The target is the Factor of DNA methylation 1-5/IDN2 domain-containing protein from Triticinae.

Target sequence: MQGLESLNQVLVTKSVRDNDKLQAARKELIDGLNVATNGRANIGLKRMGELDPKAVANACRPRLSQKKTLILCSKWETKIRNAGWHPFKVIMVDDQPMEIFLDDDDKLVELKQEHGDQMFALVKQALIERNKYNPSGGYPETLLWNFKHSREATMEEAVQFIVKKCCAKKRKH

Starting nanobody, numbered sequentially like the target: QVQLQESGGGLVQPGGSLRLSCAASGTIVSYNPLGWYRQAPGKERELVASIDFYNRIIYAESVEGRFTISRDNVKNTLYLQMNSLKPEDTAMYYCRDFYSSSWGQGTQVTVSS

Backbone model:
Amino acid sequence: MQGLESLNQVLVTKSVRDNDKLQAARKELIDGLNVATNGRANIGLKRMGELDPKAVANACRPRLSQKKTLILCSKWETKIRNAGWHPFKVIMVDDQPMEIFLDDDDKLVELKQEHGDQMFALVKQALIERNKYNPSGGYPETLLWNFKHSREATMEEAVQFIVKKCCAKKRKH
Amino acid sequence: QVQLQESGGGLVQPGGSLRLSCAASGTIVSYNPLGWYRQAPGKERELVASIDFYNRIIYAESVEGRFTISRDNVKNTLYLQMNSLKPEDTAMYYCRDFYSSSWGQGTQVTVSS
């Protein structure tokens, strides 16, 4: 029993160290992508909790102008960044805590009523991102993002993207 | 009121694959925590897989590596991809919305050797 507990502690310590190294490598990839990215790509940077102006413009009927889109995005991003707005509750399912939305929240109800279901979904997604990555509020965390699949990119995807860009530049010469 | 409808069950040979779907309707929020359960004859209903609104996933040990839960929030649909099926996977499979505690009517999966 003591031997197994000691081995488990060593493995946990190694796991923490390996995760720290992976986070440092992820930071270097973010920095490299920021420099290397100059066009539309499947892999790129996304700020968590921000609204995509193109999606917002398309979600509203009639489709918003660029100026109106930016105003609407700024209005709702300010609300999303406010940690005092917490339209969630925790329920217990089979002794596991799970978070759900309070869909009767006054701001969420107003949002759906004024701007429809598509805008409602965009703001809910931004709130989930804020809660997951920036729970205290403030400036959004930036992640490597797979825009094709709408999820955080894996490190393998990011490395493959950078390698392909480097190989394509070499091939031109 | 949430209504859940499972589909995609059937008879399959060992080693085969099936994809279950659970279509949600009513005033459901696409980001509710959802799960798949199964019940074999004479056994208790057990959790197979669940997904929360952060997309964190839990699998039963008996299915880990073989089954994949996913969802499409646009279609308001939950999926269970079942690969490498075994006779012990034979059960009635149920979709559950954890917010409302609603269950679907179930879809039968039978894996015959």

All structures and binding effects here are computed estimates that only experiments could confirm.

## Mutant 1

Problem: How do the binder edits Y54D, R96D and F98Y affect complex formation?

Solution: It is predicted to be strongly disfavoured, so the starting design remains the incumbent. In that design, CDR2's Y54 hydrogen-bonds to the target's E99 and N131, while in CDR3, R96 forms a salt bridge with target D94 and F98 rests against target V93 and M98. The mutant has no reliable pose. Both new aspartates would face acidic residues, so repulsion is a plausible cause.

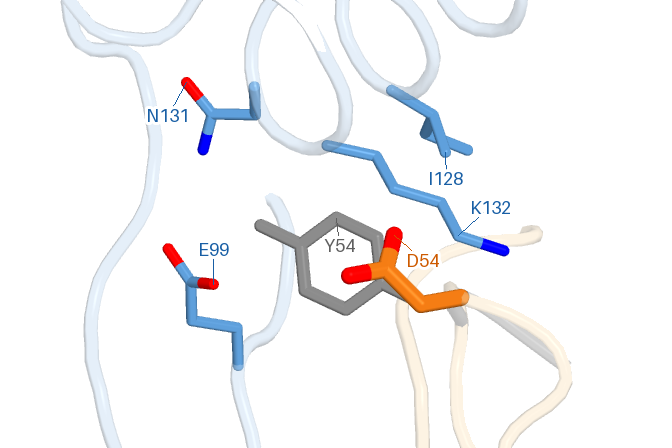
Y54D, overlaid on the earlier pose near target E99, I128, N131 and K132, with the old side chain gray, the new one orange and target residues blue. Each close-up shows one of several predicted models, with close polar atoms joined by dashes; a bond that most other predictions lack is treated as absent in the text.

## Mutant 2

Problem: Are S50G, F53Y and F98V favourable or unfavourable for binding?

Solution: Very unfavourable, by prediction. In CDR2, S50 only grazes target M98, but F53 nestles among target F88, E99, I100 and I128. No convincing complex emerges after the edits. A hydroxyl may suit that largely greasy patch poorly, and valine at 98 has less reach than phenylalanine.

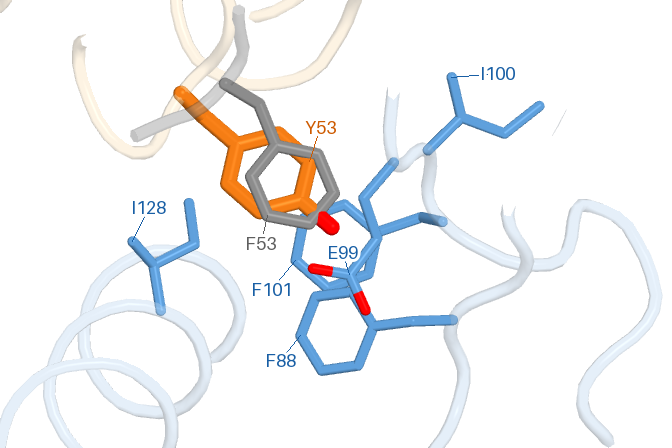
F53Y beside target F88, E99, I100, F101 and I128.

## Mutant 3

Problem: Could F53L, Y54W and F98I cost the binder some grip?

Solution: Yes, the modelled grip loosens. Both phenylalanines lose their flat rings, and position 54 trades its hydroxyl for bulk. With no dependable pose, the blame cannot be divided.

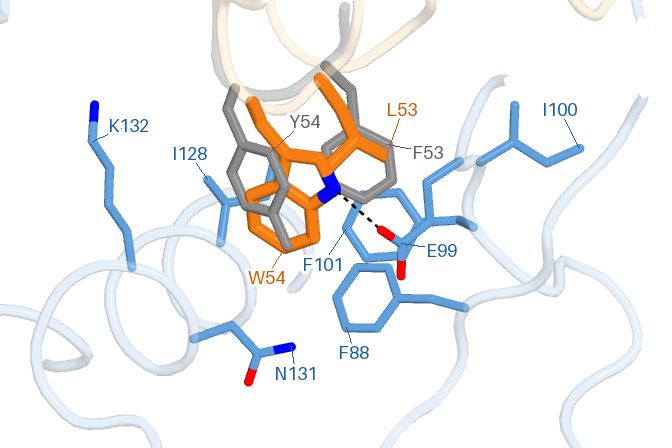
Y54W and F53L amid target F88, E99, I100, I128, N131 and K132.

## Mutant 4

Problem: Does the binder attach better with Y54W alone?

Solution: No, it is expected to attach far less well, and its placement becomes uncertain. Y54 fits against target I128 and K132 while hydrogen-bonding to E99 and N131. Tryptophan is also aromatic, but probably cannot reproduce that fit and those bonds.

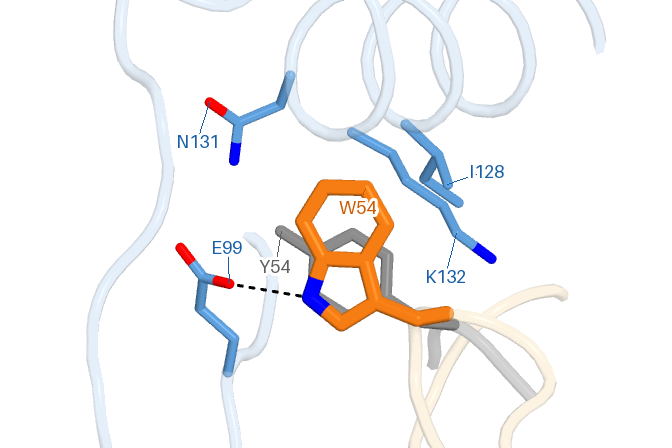
Y54W near target E99, I128, N131 and K132.

## Mutant 5

Problem: Is the Y99W variant a tighter or looser binder than the incumbent?

Solution: Tighter, as computed, and it becomes the incumbent. In CDR3, Y99 lies against target I100; the larger W99 keeps that contact and reaches target D103. Elsewhere, the binder's Y31 and N73 gain hydrogen bonds to the target backbone at A121 and S150, respectively, suggesting that the whole interface settles a little differently.

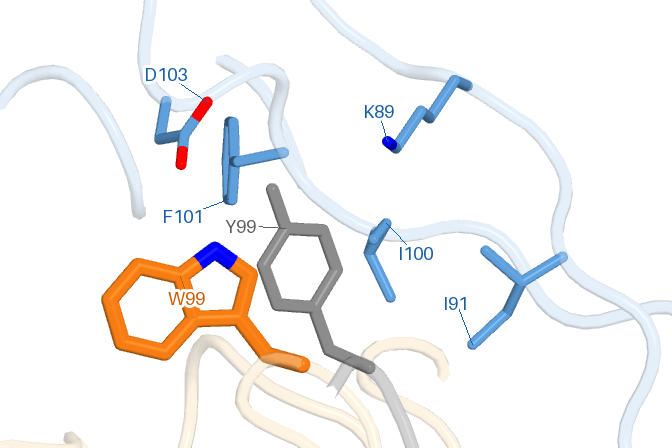
Y99W with target I91, I100, F101 and D103.

## Mutant 6

Problem: What do S30N, Y54L, I58V and F98K do to complex formation?

Solution: It is predicted to be heavily disfavoured. CDR1's S30 only brushes the target, and CDR2's I58 leans on target Q96. The mutant yields no trustworthy pose. Leucine cannot make Y54's side-chain hydrogen bonds, and lysine brings charge to the nonpolar target pair V93 and M98; either could hurt.

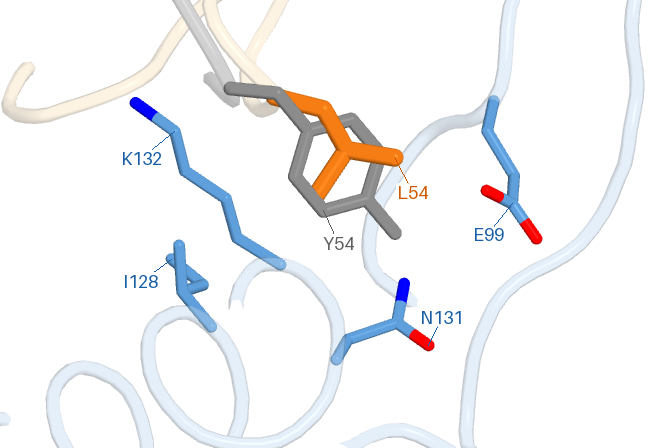
Y54L beside target E99, I128, N131 and K132.

## Mutant 7

Problem: Do S30A, Y54K, F98Y and W99N help or hinder binding?

Solution: They hinder it, in the prediction. K54 touches only target K132, losing the tyrosine's hydrogen bonds, and N99 swaps target I100 and D103 for F101. A30 makes no lasting contact, and the binder's Y31 lets go of target A121. Y98 adds target I91, apparently too little compensation.

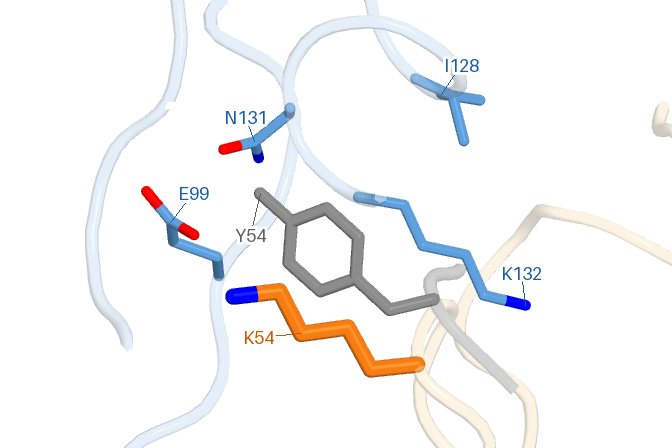
Y54K near target E99, I128, N131 and K132.

## Mutant 8

Problem: Might Y54W, N55Y and R96H weaken the binder's hold?

Solution: Yes, the computed hold weakens greatly, with no clear pose. In this incumbent, N55 merely skims target K132 and R96 has no stable contact. Y54W, already damaging alone in the starting design, is the natural suspect.

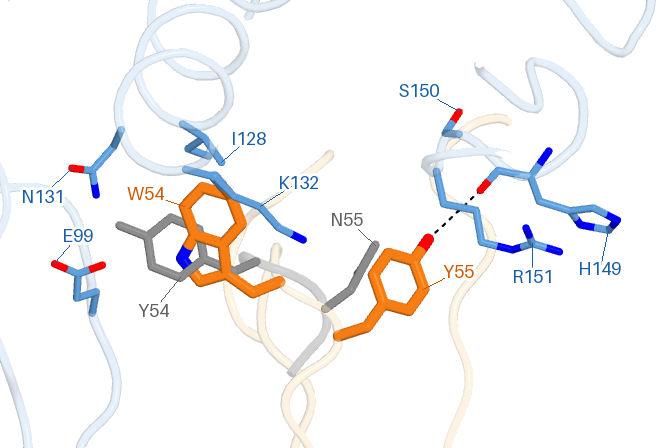
Y54W and N55Y with target E99, N131, K132, H149, S150 and R151.

## Mutant 9

Problem: After Y31F, F53M, Y54L and F98H, does the binder attach better?

Solution: No, it is predicted to attach less well. M53 preserves the contacts of F53, and F31 adds target F101 but loses the hydrogen bond to A121. L54 gives up target E99, I128 and its hydrogen bonds, while H98 loses target M98. These losses seem to outweigh the gains, which include binder D52 meeting M98.

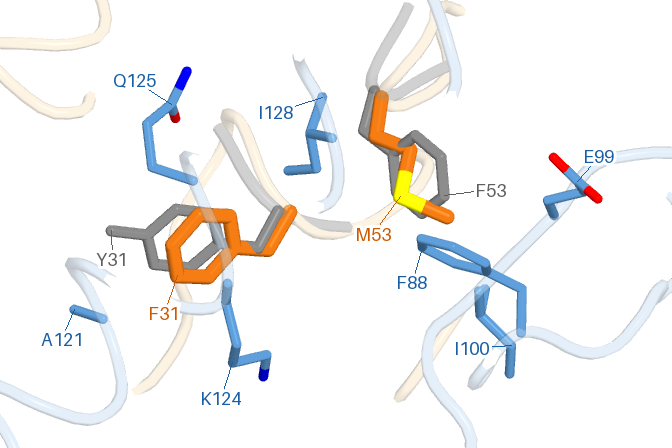
F53M and Y31F among target F88, I100, A121, K124, Q125 and I128.

## Mutant 10

Problem: Is the S30L, I58L, W99L variant tighter or looser than the incumbent?

Solution: Much looser, as modelled. L30 and L58 make only glancing contact, with target A121 and Q96 respectively. L99 retains target I100 but loses D103, an acid that leucine's side chain cannot hydrogen-bond to. These modest changes do not fully explain so large a drop.

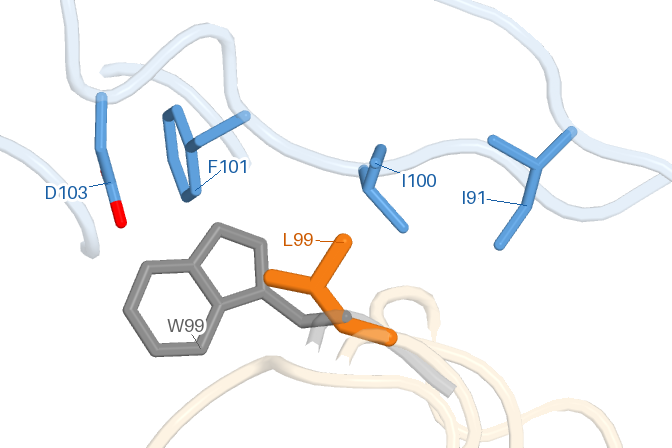
W99L beside target I91, I100, F101 and D103.

## Mutant 11

Problem: How does complex formation respond to S30G, Y31H, P33A and F98D?

Solution: It is predicted to be sharply disfavoured, and no credible pose remains. In CDR1, Y31 lies along the target helix from A121 to I128, and P33 sits on target M98 and I100. Shrinking both while placing an acid at 98 probably strips away nonpolar packing.

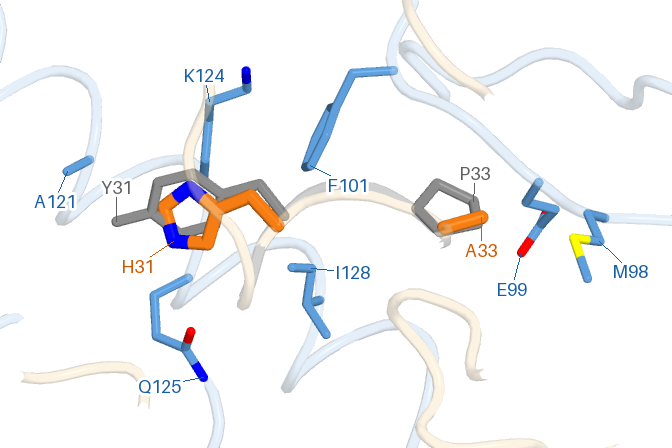
Y31H and P33A, overlaid on the earlier pose near target M98, F101, A121, K124, Q125 and I128.

## Mutant 12

Problem: Is Y54K by itself favourable or unfavourable?

Solution: Highly unfavourable, by prediction. Lysine could in principle pair with target E99, but no reliable complex forms. In this background, it apparently cannot replace the tyrosine's packing and hydrogen bonds.

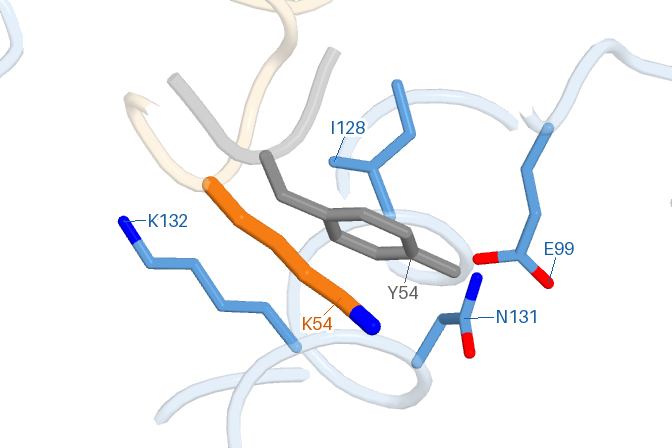
Y54K with target E99, I128, N131 and K132.

## Mutant 13

Problem: Could Y31L, D52N and Y54K loosen the grip?

Solution: No, the predicted grip tightens, and all three edits enter the incumbent. K54 now forms a salt bridge with target E99 and keeps hydrogen bonds to N131 and, through the backbone, K132. L31 loses the hydrogen bond to target A121 but still lies along the helix. Position 52 has no lasting target contact before or after.

Since Y54K alone does badly, its companions matter. Removing the nearby D52 charge may free the lysine to pair with E99, though no mutant separates D52N from Y31L.

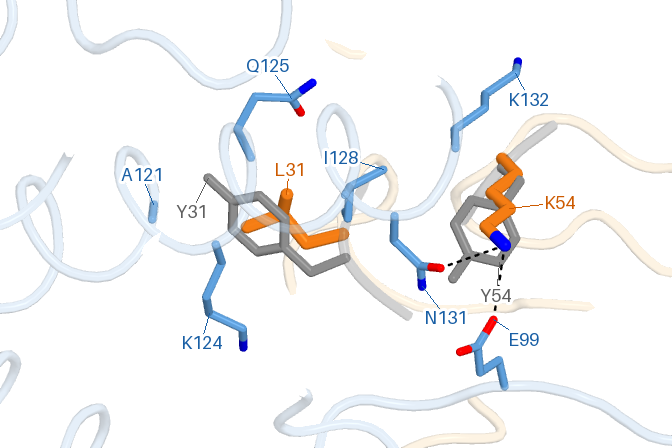
Y31L and Y54K beside target E99, A121, K124, Q125, N131 and K132.

## Mutant 14

Problem: Does the binder attach better with V29L, R56K, I58V and W99N?

Solution: Yes, it is expected to, and all four edits are carried forward. W99, by now hydrogen-bonded to target D103, gives way to an asparagine that bonds to both D103 and the target's F101 backbone. Positions 29 and 56 have no stable target contact, V58 eases away from target Q96, and the binder's N73 gains target H149. N99 is a plausible contributor, but it is not isolated and lacks these bonds in mutant 7.

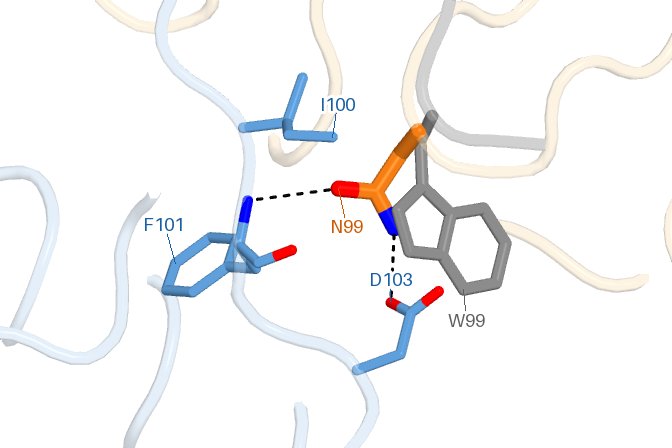
W99N near target I100, F101 and D103.

## Mutant 15

Problem: Is the P33L variant tighter or looser than the incumbent?

Solution: Far looser, as computed, with no dependable pose. P33 fits against target M98 and I100. Leucine is nonpolar too, so the likely trouble is its bulk or the loss of proline's restraint on CDR1.

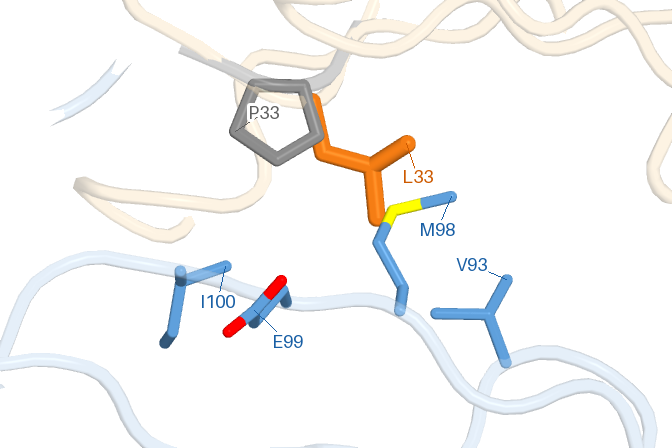
P33L, overlaid on the earlier pose near target V93, M98, E99 and I100.

## What this target wants

Mutant 14 is the best design overall, predicted to bind far better than the start, with moderate confidence in its interface.

Final sequence: QVQLQESGGGLVQPGGSLRLSCAASGTILSLNPLGWYRQAPGKERELVASINFKNKIVYAESVEGRFTISRDNVKNTLYLQMNSLKPEDTAMYYCRDFNSSSWGQGTQVTVSS

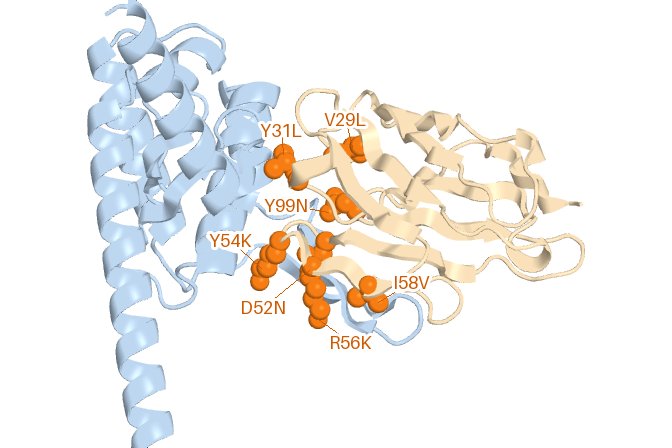
The final complex, with the target pale blue, the binder pale orange and side chains that differ from the start as orange spheres.

The predictions favour a nonpolar core on the target's strands: binder P33 on M98 and I100, F53 among F88, I100 and F101, and F98 on V93 and M98. At binder position 31, leucine or tyrosine covers the target helix around K124.

Around that core, they favour well-placed polar groups. Binder position 54 needs to engage target E99 and N131, using tyrosine or, alongside L31 and N52, lysine. Position 99 does best reaching target D103, with tryptophan or, in the final background, asparagine.

The predictions argue against leucine at 33, tryptophan at 54, and lysine at 54 on its own. Acids facing target E99 or D94 and replacements for F98 also look risky, although those appear only in combination with other edits.